# Designing a minibinder, swap by swap

The target is a peptide ABC transporter substrate-binding protein from Gammaproteobacteria.

Target sequence: MKSIPERDWKRIRDLKDELLNVACEQIFQRIEKLSADRAGQQHKTYLELYTLIKEEDKAIADMFDGLSRNSAFFKIAALKHNGVLTDKQMELFSEETQAVVKELCQFRR

Starting binder: SIKQLMLKVAKELRKFLKALKEGDDDAIRYTQTEALEAIGDLYAEMEEEEKPYVKQAYGALVNEDKELLEDAISALENA

Here is the predicted structure of the unmutated complex.
């Protein structure tokens, strides 16, 4: 089978909302860290926040936009690559899906 | 046919490459999604012979690498 197994397709759909919240929380933590160093450079930090939000929105799209059976392996790989999907959550997928995602992640460096 | 799917991937990668060169962030996002869908369609139908092309296209796309994209496009069109 070259497409994602149906059980794994159901699993990624079941996890989607939780994973989106995890991704957004990680972004808020990065915003907080960047904002904390603003003293003496508030304008520069403001511009850096704009860039951070813009780049993080690209990562959100990579992980969550256009989820389909044909894109599911790629979305799971993006979720793993960005540290949103944990190793424990990765274990919930079939061995076939785990192997495909591992291979795809090798190309994301 | 697989050849048609490979040519479709090349076409969508060309659109993405153009968006990257122009720095059009909205076009980059849109064309990347369309290119990934084309790669997914090829991946679903590929045999072992096509696997290197799919990997090359995927890596070029997700890394947003203009030189890798040109190489992947050329490989797909000349296969």
């Amino acid at each position: 089978m070259k497409s994602i197994p149906e059980r794994d397709w159901k699993r990624i759909r079941d996890l989607k909302d939780e994973l989106l919240n995890v991704a957004c929380e990680q972004i808020f933590q990065r915003i907080e860290k960047l904002s904390a160093d603003r003293a003496g450079q508030q304008h520069k930090t403001y511009l850096e926040l704009y860039t951070l939000i813009k780049e993080e929105d690209k990562a959100i799209a990579d992980m969550f936009d256009g989820l389909s059976r044909n894109s599911a392996f790629f979305k799971i790989a993006a979720l793993k690559h960005n540290g949103v999907l944990t190793d424990k959550q990765m274990e919930l997928f079939s061995e076939e899906t785990q192997a495909v995602v591992k291979e795809l992640c090798q190309f994301r460096r | 046919s697989i050849k048609q799917l490979m040519l479709k991937v090349a076409k969508e990668l060309r659109k993405f490459l153009k968006a990257l060169k122009e720095g059009d962030d909205d076009a980059i996002r849109y064309t990347q999604t369309e290119a990934l869908e084309a790669i997914g369609d090829l991946y679903a139908e590929m045999e072992e012979e096509e696997k290197p092309y799919v990997k090359q296209a995927y890596g070029a796309l997700v890394n947003e690498d203009k030189e890798l994209l040109e190489d992947a496009i050329s490989a797909l069109e000349n296969a």

All structures and outcomes here are computed, and none is measured in an experiment.

## Design 1

Problem: Is Leu36Phe/Glu47Gln predicted to strengthen or weaken the complex with the target?

Solution: Weaken it, so the starting binder remains the parent. Like leucine, Phe36 on the binder's helix 2 rests against target Phe74, while loop residue 47 has no lasting contact in either form. Binder Glu64 loses its salt bridge to target Lys58. Neither swap can be blamed individually.

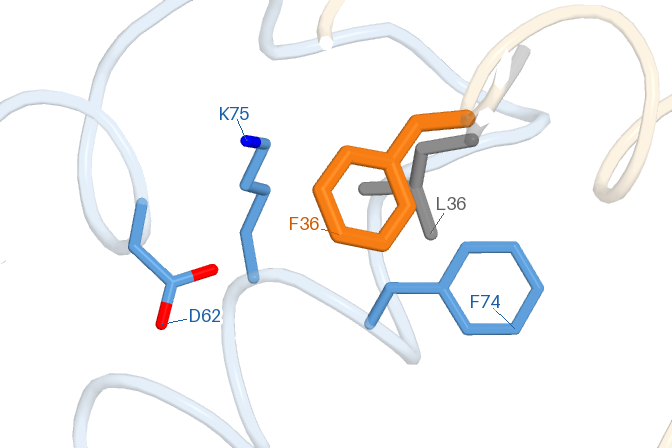
Leu36Phe, with the old side chain in gray, the new one in orange, and target Asp62, Phe74 and Lys75 in blue. Here and below, any dashes link polar atoms that lie close in one sampled model; only those that persist from model to model count as bonds in the text.

## Design 2

Problem: Up, down, or flat: where does Tyr43Glu/Tyr58Phe send predicted binding?

Solution: Far down. In the parent, Tyr43 on helix 2 lies against target Lys2 and Phe73. Tyr58 on helix 3 meets target Phe74 and Leu104 and hydrogen-bonds to Arg108. The variant cannot be placed reliably on the target. A charge beside Phe73, the missing hydroxyl at 58, or both could be responsible.

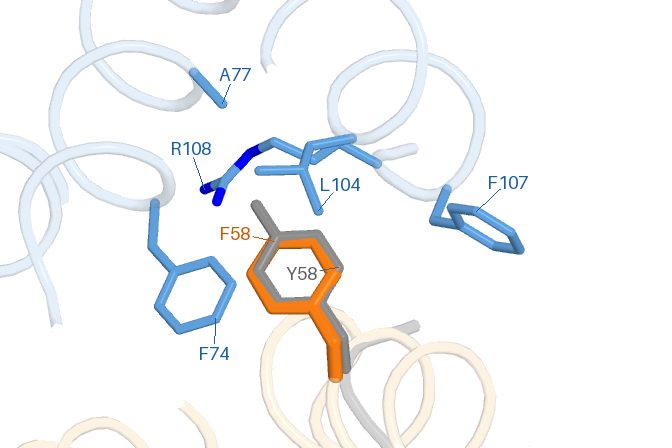
Tyr58Phe with target Phe74, Ala77, Leu104, Phe107 and Arg108.

## Design 3

Problem: Does Asp25Phe hurt predicted binding?

Solution: No, it is essentially unchanged. Asp25 on helix 2 forms a salt bridge with target Lys54. Phenylalanine gives that up but lies against target Lys54 and Lys58, and binder Thr33 reaches target Asp65. Packing along the lysines' hydrocarbon stems may make up for the lost charge pair.

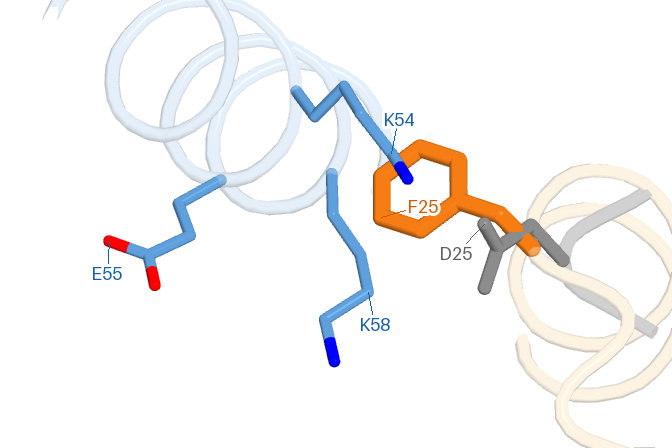
Asp25Phe beside target Lys54, Glu55 and Lys58.

## Design 4

Problem: In the computational model, does Tyr58Glu tighten or loosen the complex?

Solution: It loosens the complex greatly, and no dependable bound arrangement emerges. The ring that covers target Phe74 and Leu104 gives way to a shorter, charged side chain. Glutamate could in principle pair with target Arg108, but it is probably a poor match for this nonpolar patch.

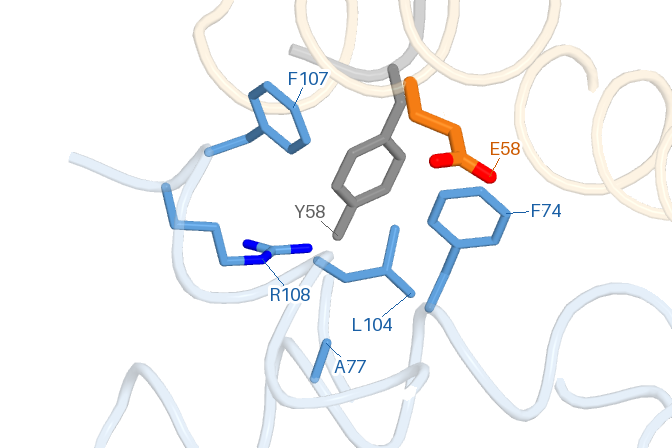
Tyr58Glu among target Phe74, Leu104, Phe107 and Arg108.

## Design 5

Problem: What would you expect Lys55Phe to do to the strength of binding, if anything?

Solution: The prediction is a large strengthening, and this design becomes the parent. Lys55 on helix 3 touches target Glu103 and Phe107, forming a salt bridge with the former. Phe55 keeps both neighbours and adds target Leu104, while binder Lys51 takes over the bridge. The benefit may come from taking lysine out of a partly nonpolar site, so the ring itself need not be the cause.

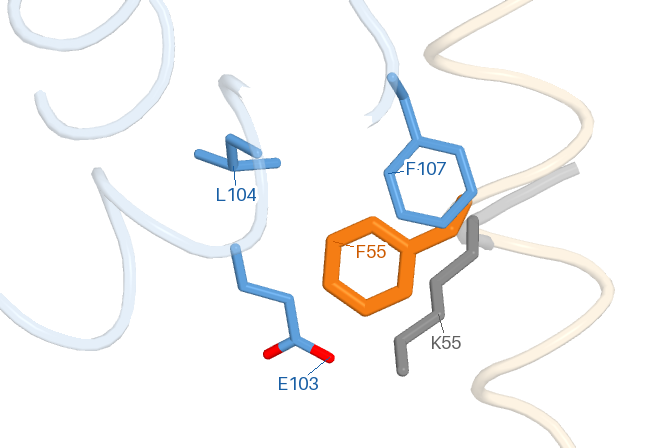
Lys55Phe facing target Glu103, Leu104 and Phe107.

## Design 6

Problem: What is the effect of Tyr58Leu on computed affinity?

Solution: It decreases sharply. In the new parent, Tyr58 touches target Phe74, Leu104, Phe107 and Arg108 and hydrogen-bonds to that arginine. Leucine retains only Phe74. Binder Glu37 gains hydrogen bonds to target Ser68 and Asn70, but links to target Lys54 and Arg109 are lost. Being hydrophobic seems insufficient here without tyrosine's reach or polar tip.

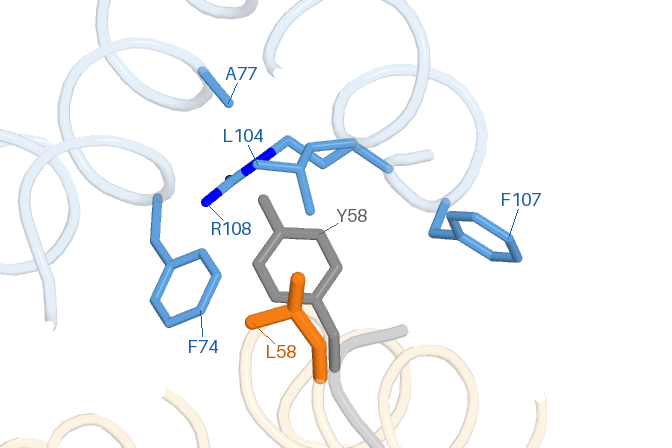
Tyr58Leu with target Phe74, Leu104, Phe107 and Arg108.

## Design 7

Problem: Does Asp41Asn strengthen or weaken the modelled complex?

Solution: It does neither, and the parent stays. Aspartate and asparagine at this helix 2 position both hydrogen-bond to target Asn70. They are nearly the same shape and their partner is uncharged, which may be why the negative charge is dispensable.

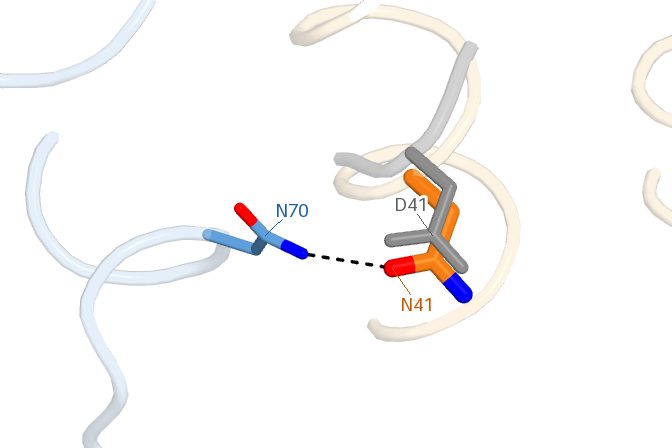
Asp41Asn next to target Asn70.

## Design 8

Problem: Does predicted binding go up, go down, or stay flat with Asp25Glu?

Solution: It stays flat. Glutamate preserves the salt bridge that aspartate makes with target Lys54. The flexible lysine can presumably accommodate a partner that is one carbon longer.

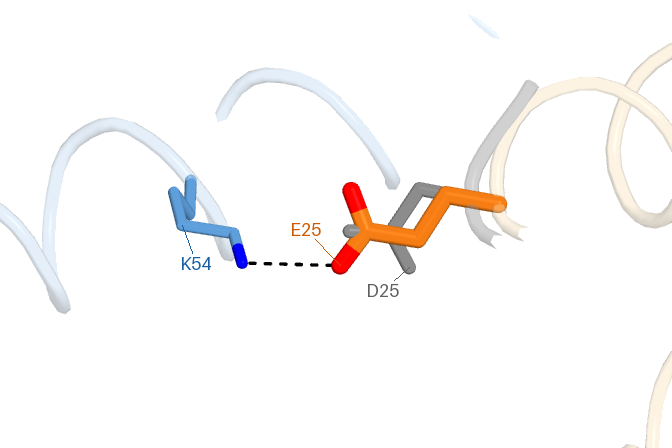
Asp25Glu next to target Lys54.

## Design 9

Problem: Is Arg29Glu/Phe55Ile expected to hurt binding?

Solution: No, predicted binding is about the same. On helix 2, Glu29 keeps arginine's contact with target Ala61 but brings a negative charge near target Asp57 and Asp65. Ile55 holds on to target Phe107 alone. Binder Met46 gains a backbone hydrogen bond to target Met1 as contacts with target Lys2 disappear. The new bond might offset the apparent drawbacks, though the contacts do not settle this.

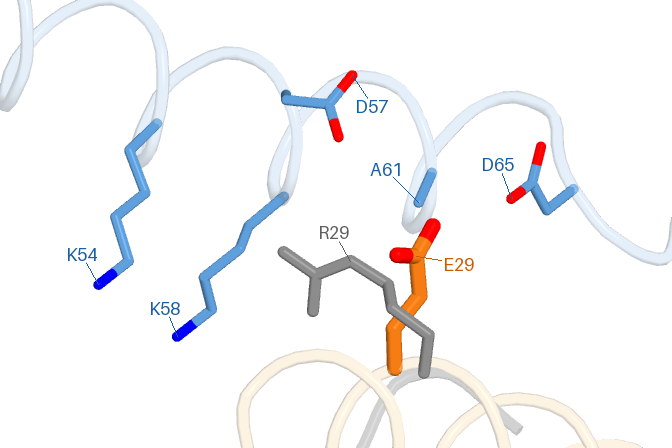
Arg29Glu near target Asp57, Ala61 and Asp65.

## Design 10

Problem: In the model, does Leu36Phe/Tyr43Val tighten or loosen the complex?

Solution: Neither. Residue 36 stays on target Phe74, while Val43 trades tyrosine's contacts with target Lys2 and Phe73 for Met1. Binder Glu37 gains hydrogen bonds to target Ser68 and Asn70, and binder Asp25 loses its salt bridge. The gains and losses may cancel.

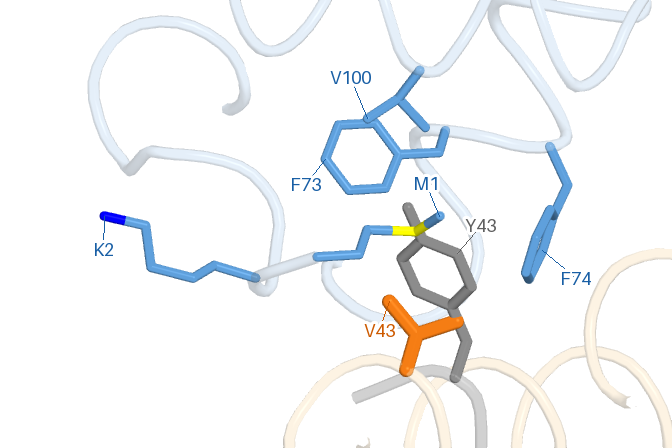
Tyr43Val with target Met1, Lys2, Phe73, Phe74 and Val100.

## Design 11

Problem: What, if anything, should Asp25Tyr do to binding strength?

Solution: Probably nothing, according to the prediction. In place of the salt bridge, tyrosine lies along target Lys54 and Lys58, hydrogen-bonding to their backbone and to target Asp57. Binder Asp65 no longer nestles against target Arg109. A residue can look better connected without improving the design.

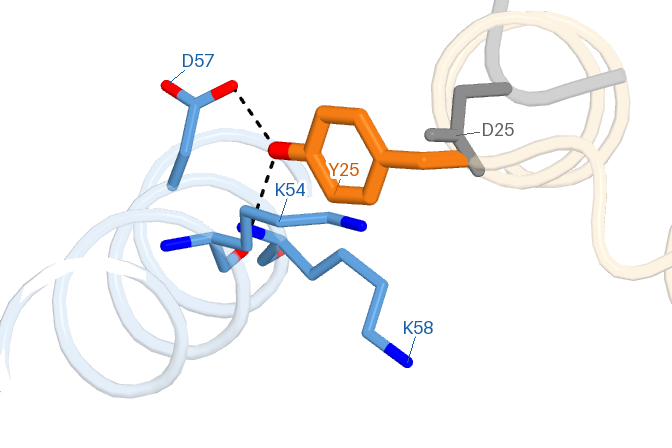
Asp25Tyr beside target Lys54, Asp57 and Lys58.

## Design 12

Problem: How does Arg29Trp/Phe55Leu affect predicted affinity?

Solution: It has no discernible effect. Trp29 leaves arginine's neighbour, target Ala61, for Asp57 and Lys58. Leu55 keeps target Glu103 and Phe107 but loses Leu104. Both sites may be tolerant, or the swaps may compensate for each other.

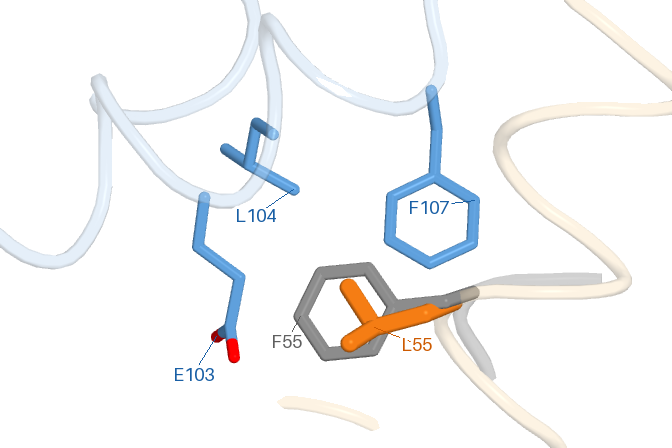
Phe55Leu facing target Glu103, Leu104 and Phe107.

## Design 13

Problem: Does Tyr43Glu/Tyr58Gln strengthen or weaken the computed complex?

Solution: It weakens it severely, leaving no trustworthy placement of the binder. The swaps remove the ring on target Lys2 and Phe73 and the ring amid target Phe74, Leu104, Phe107 and Arg108. Glutamine can hydrogen-bond but lacks a broad nonpolar face. Since replacing Tyr58 alone is so costly in Designs 4 and 6, the share due to Glu43 is unknown.

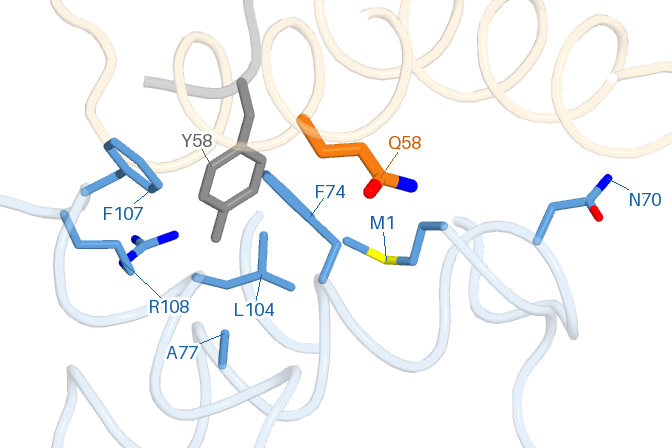
Tyr58Gln among target Phe74, Ala77, Leu104, Phe107 and Arg108.

## Design 14

Problem: Up, down, or flat: how does Asn63Tyr move predicted binding?

Solution: Steeply down. Asn63 on helix 3 hydrogen-bonds to the backbone of target Phe107 and Arg109, whereas tyrosine finds no stable partner. Binder salt bridges to target Lys54 and Lys58 also vanish, although binder Glu37 gains bonds to target Ser68 and Asn70. A compact amide probably fits that stretch of backbone in a way the bulky ring cannot.

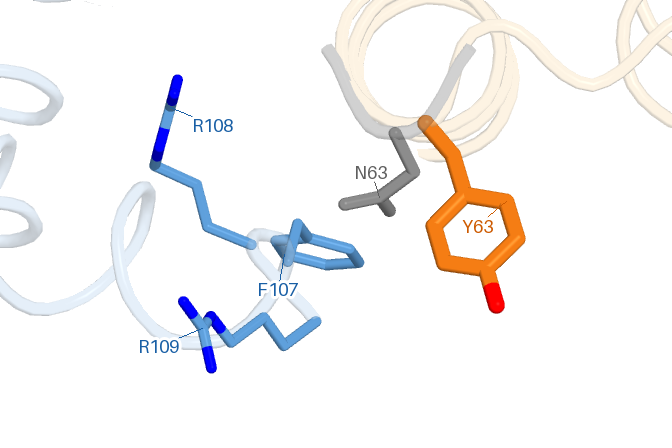
Asn63Tyr alongside target Phe107, Arg108 and Arg109.

## Design 15

Problem: Does Leu36Gln hurt binding in the model?

Solution: No, it is essentially unchanged. Leucine leans on target Phe74, while glutamine instead hydrogen-bonds to target Asp62 and Lys75. With both nonpolar and charged neighbours in reach, this position can apparently exchange one kind of interaction for another.

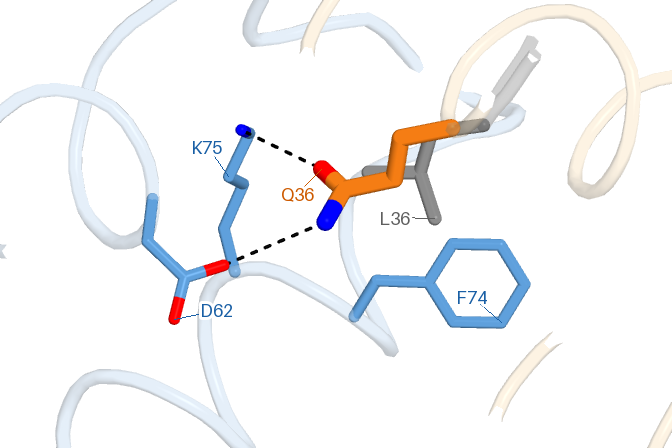
Leu36Gln with target Asp62, Phe74 and Lys75.

## Design 16

Problem: Does Phe55Asn/Asp65Glu tighten or loosen the modelled complex?

Solution: Neither; it matches the parent. Asn55 loses target Glu103 and Leu104 but still touches Phe107. In a binder loop, Glu65 preserves aspartate's salt bridge with target Arg109, and elsewhere binder Tyr43 picks up target Phe74. The result suggests that position 55 can manage without a large hydrophobic group.

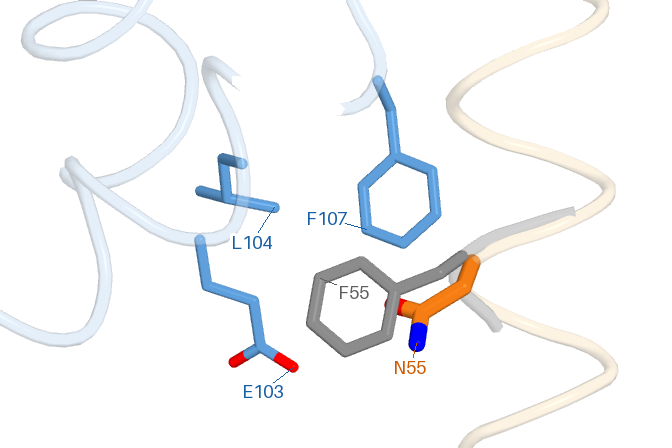
Phe55Asn opposite target Glu103, Leu104 and Phe107.

## Design 17

Problem: What would you expect Leu36Val to do to binding strength?

Solution: It is predicted to strengthen binding, and this design becomes the parent. Valine touches target Phe74 just as leucine does. Binder Asp25 and Thr33 settle against target Lys54 and Asp65 respectively, and binder Tyr43 shifts from target Lys2 to Met1, while some packing on target Arg109 is lost. The smaller side chain may let helix 2 seat more comfortably.

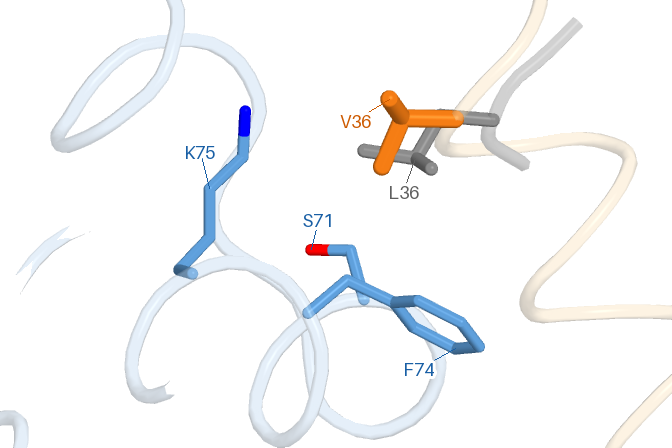
Leu36Val beside target Ser71, Phe74 and Lys75.

## Design 18

Problem: What effect does Phe55Glu have on computed affinity?

Solution: None that is discernible, so Phe55 stays. Glutamate keeps target Phe107, gives up packing against Glu103 and Leu104, and sits near Glu103's like charge. These contacts do not explain the tolerance. It does suggest that the gain in Design 5 owes more to losing lysine than to adding a ring.

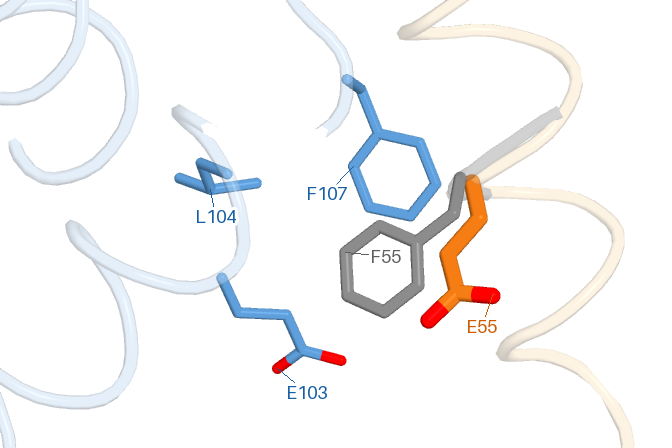
Phe55Glu facing target Glu103, Leu104 and Phe107.

## Design 19

Problem: Is Arg29Lys/Met46Ala predicted to strengthen or weaken the complex?

Solution: Strengthen it, and both swaps are kept. Arg29 forms salt bridges with target Asp57 and Asp65. Lysine bridges only to Asp57, but now lies against it as well as Ala61. In the binder's loop, Ala46 loses methionine's packing on target Met1 yet keeps the backbone hydrogen bond, and binder Glu48 moves against Met1. Binder Tyr58 trades packing on target Phe107 for Arg108. Smaller side chains may allow a closer fit, but neither swap can be credited alone.

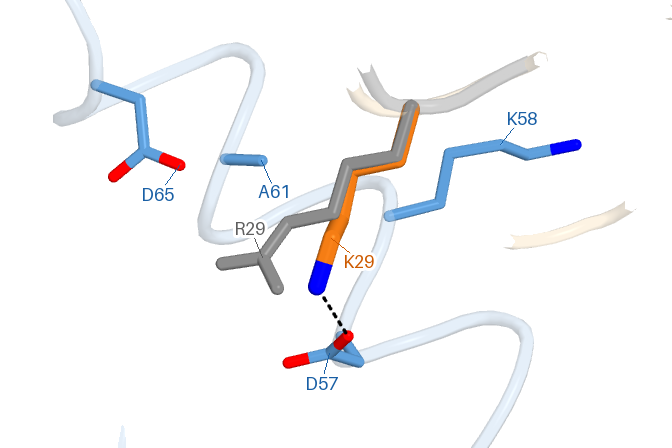
Arg29Lys with target Asp57, Lys58, Ala61 and Asp65.

## What the target wants

The best design overall is Design 19, which carries Arg29Lys/Leu36Val/Met46Ala/Lys55Phe and is predicted to bind far better than the start.

Final binder: SIKQLMLKVAKELRKFLKALKEGDDDAIKYTQTEAVEAIGDLYAEAEEEEKPYVFQAYGALVNEDKELLEDAISALENA

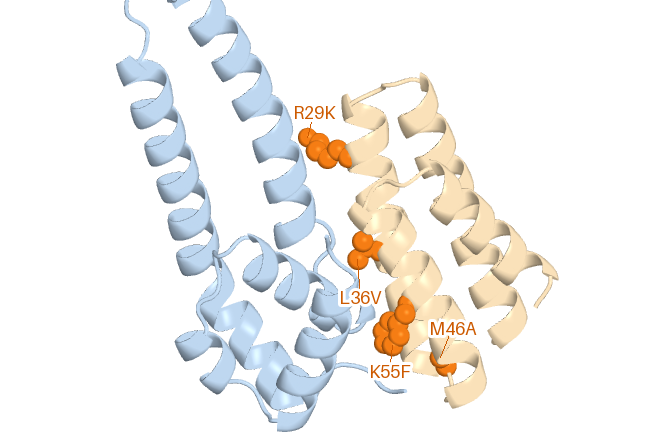
The whole final complex, with the target in pale blue, the binder in pale orange, and side chains that differ from the start as orange spheres.

Above all, the predictions favor keeping Tyr58 and Asn63 on the binder's helix 3. Tyrosine supplies a ring for target Phe74 and Leu104 and a hydrogen bond for Arg108, while asparagine offers a small amide to the target backbone at Phe107 and Arg109. At binder position 55, phenylalanine is strongly preferred to lysine, but glutamate does about as well as phenylalanine, as do isoleucine, leucine and asparagine alongside other swaps.

On helix 2, the predictions favor a compact valine at 36 against target Phe74. They also favor lysine at 29 beside target Asp57 when it comes with alanine at loop position 46. Binder position 41 reaches target Asn70 equally well with an acid or an amide, and position 25 accepts acidic or aromatic side chains. Binder Tyr43 covers target Met1, Phe73, Phe74 and Val100, though no single swap establishes its worth.

The choices the predictions argue against are lysine at binder position 55, a bulky tyrosine at 63, and side chains at 58 that offer only polarity or only a short nonpolar surface.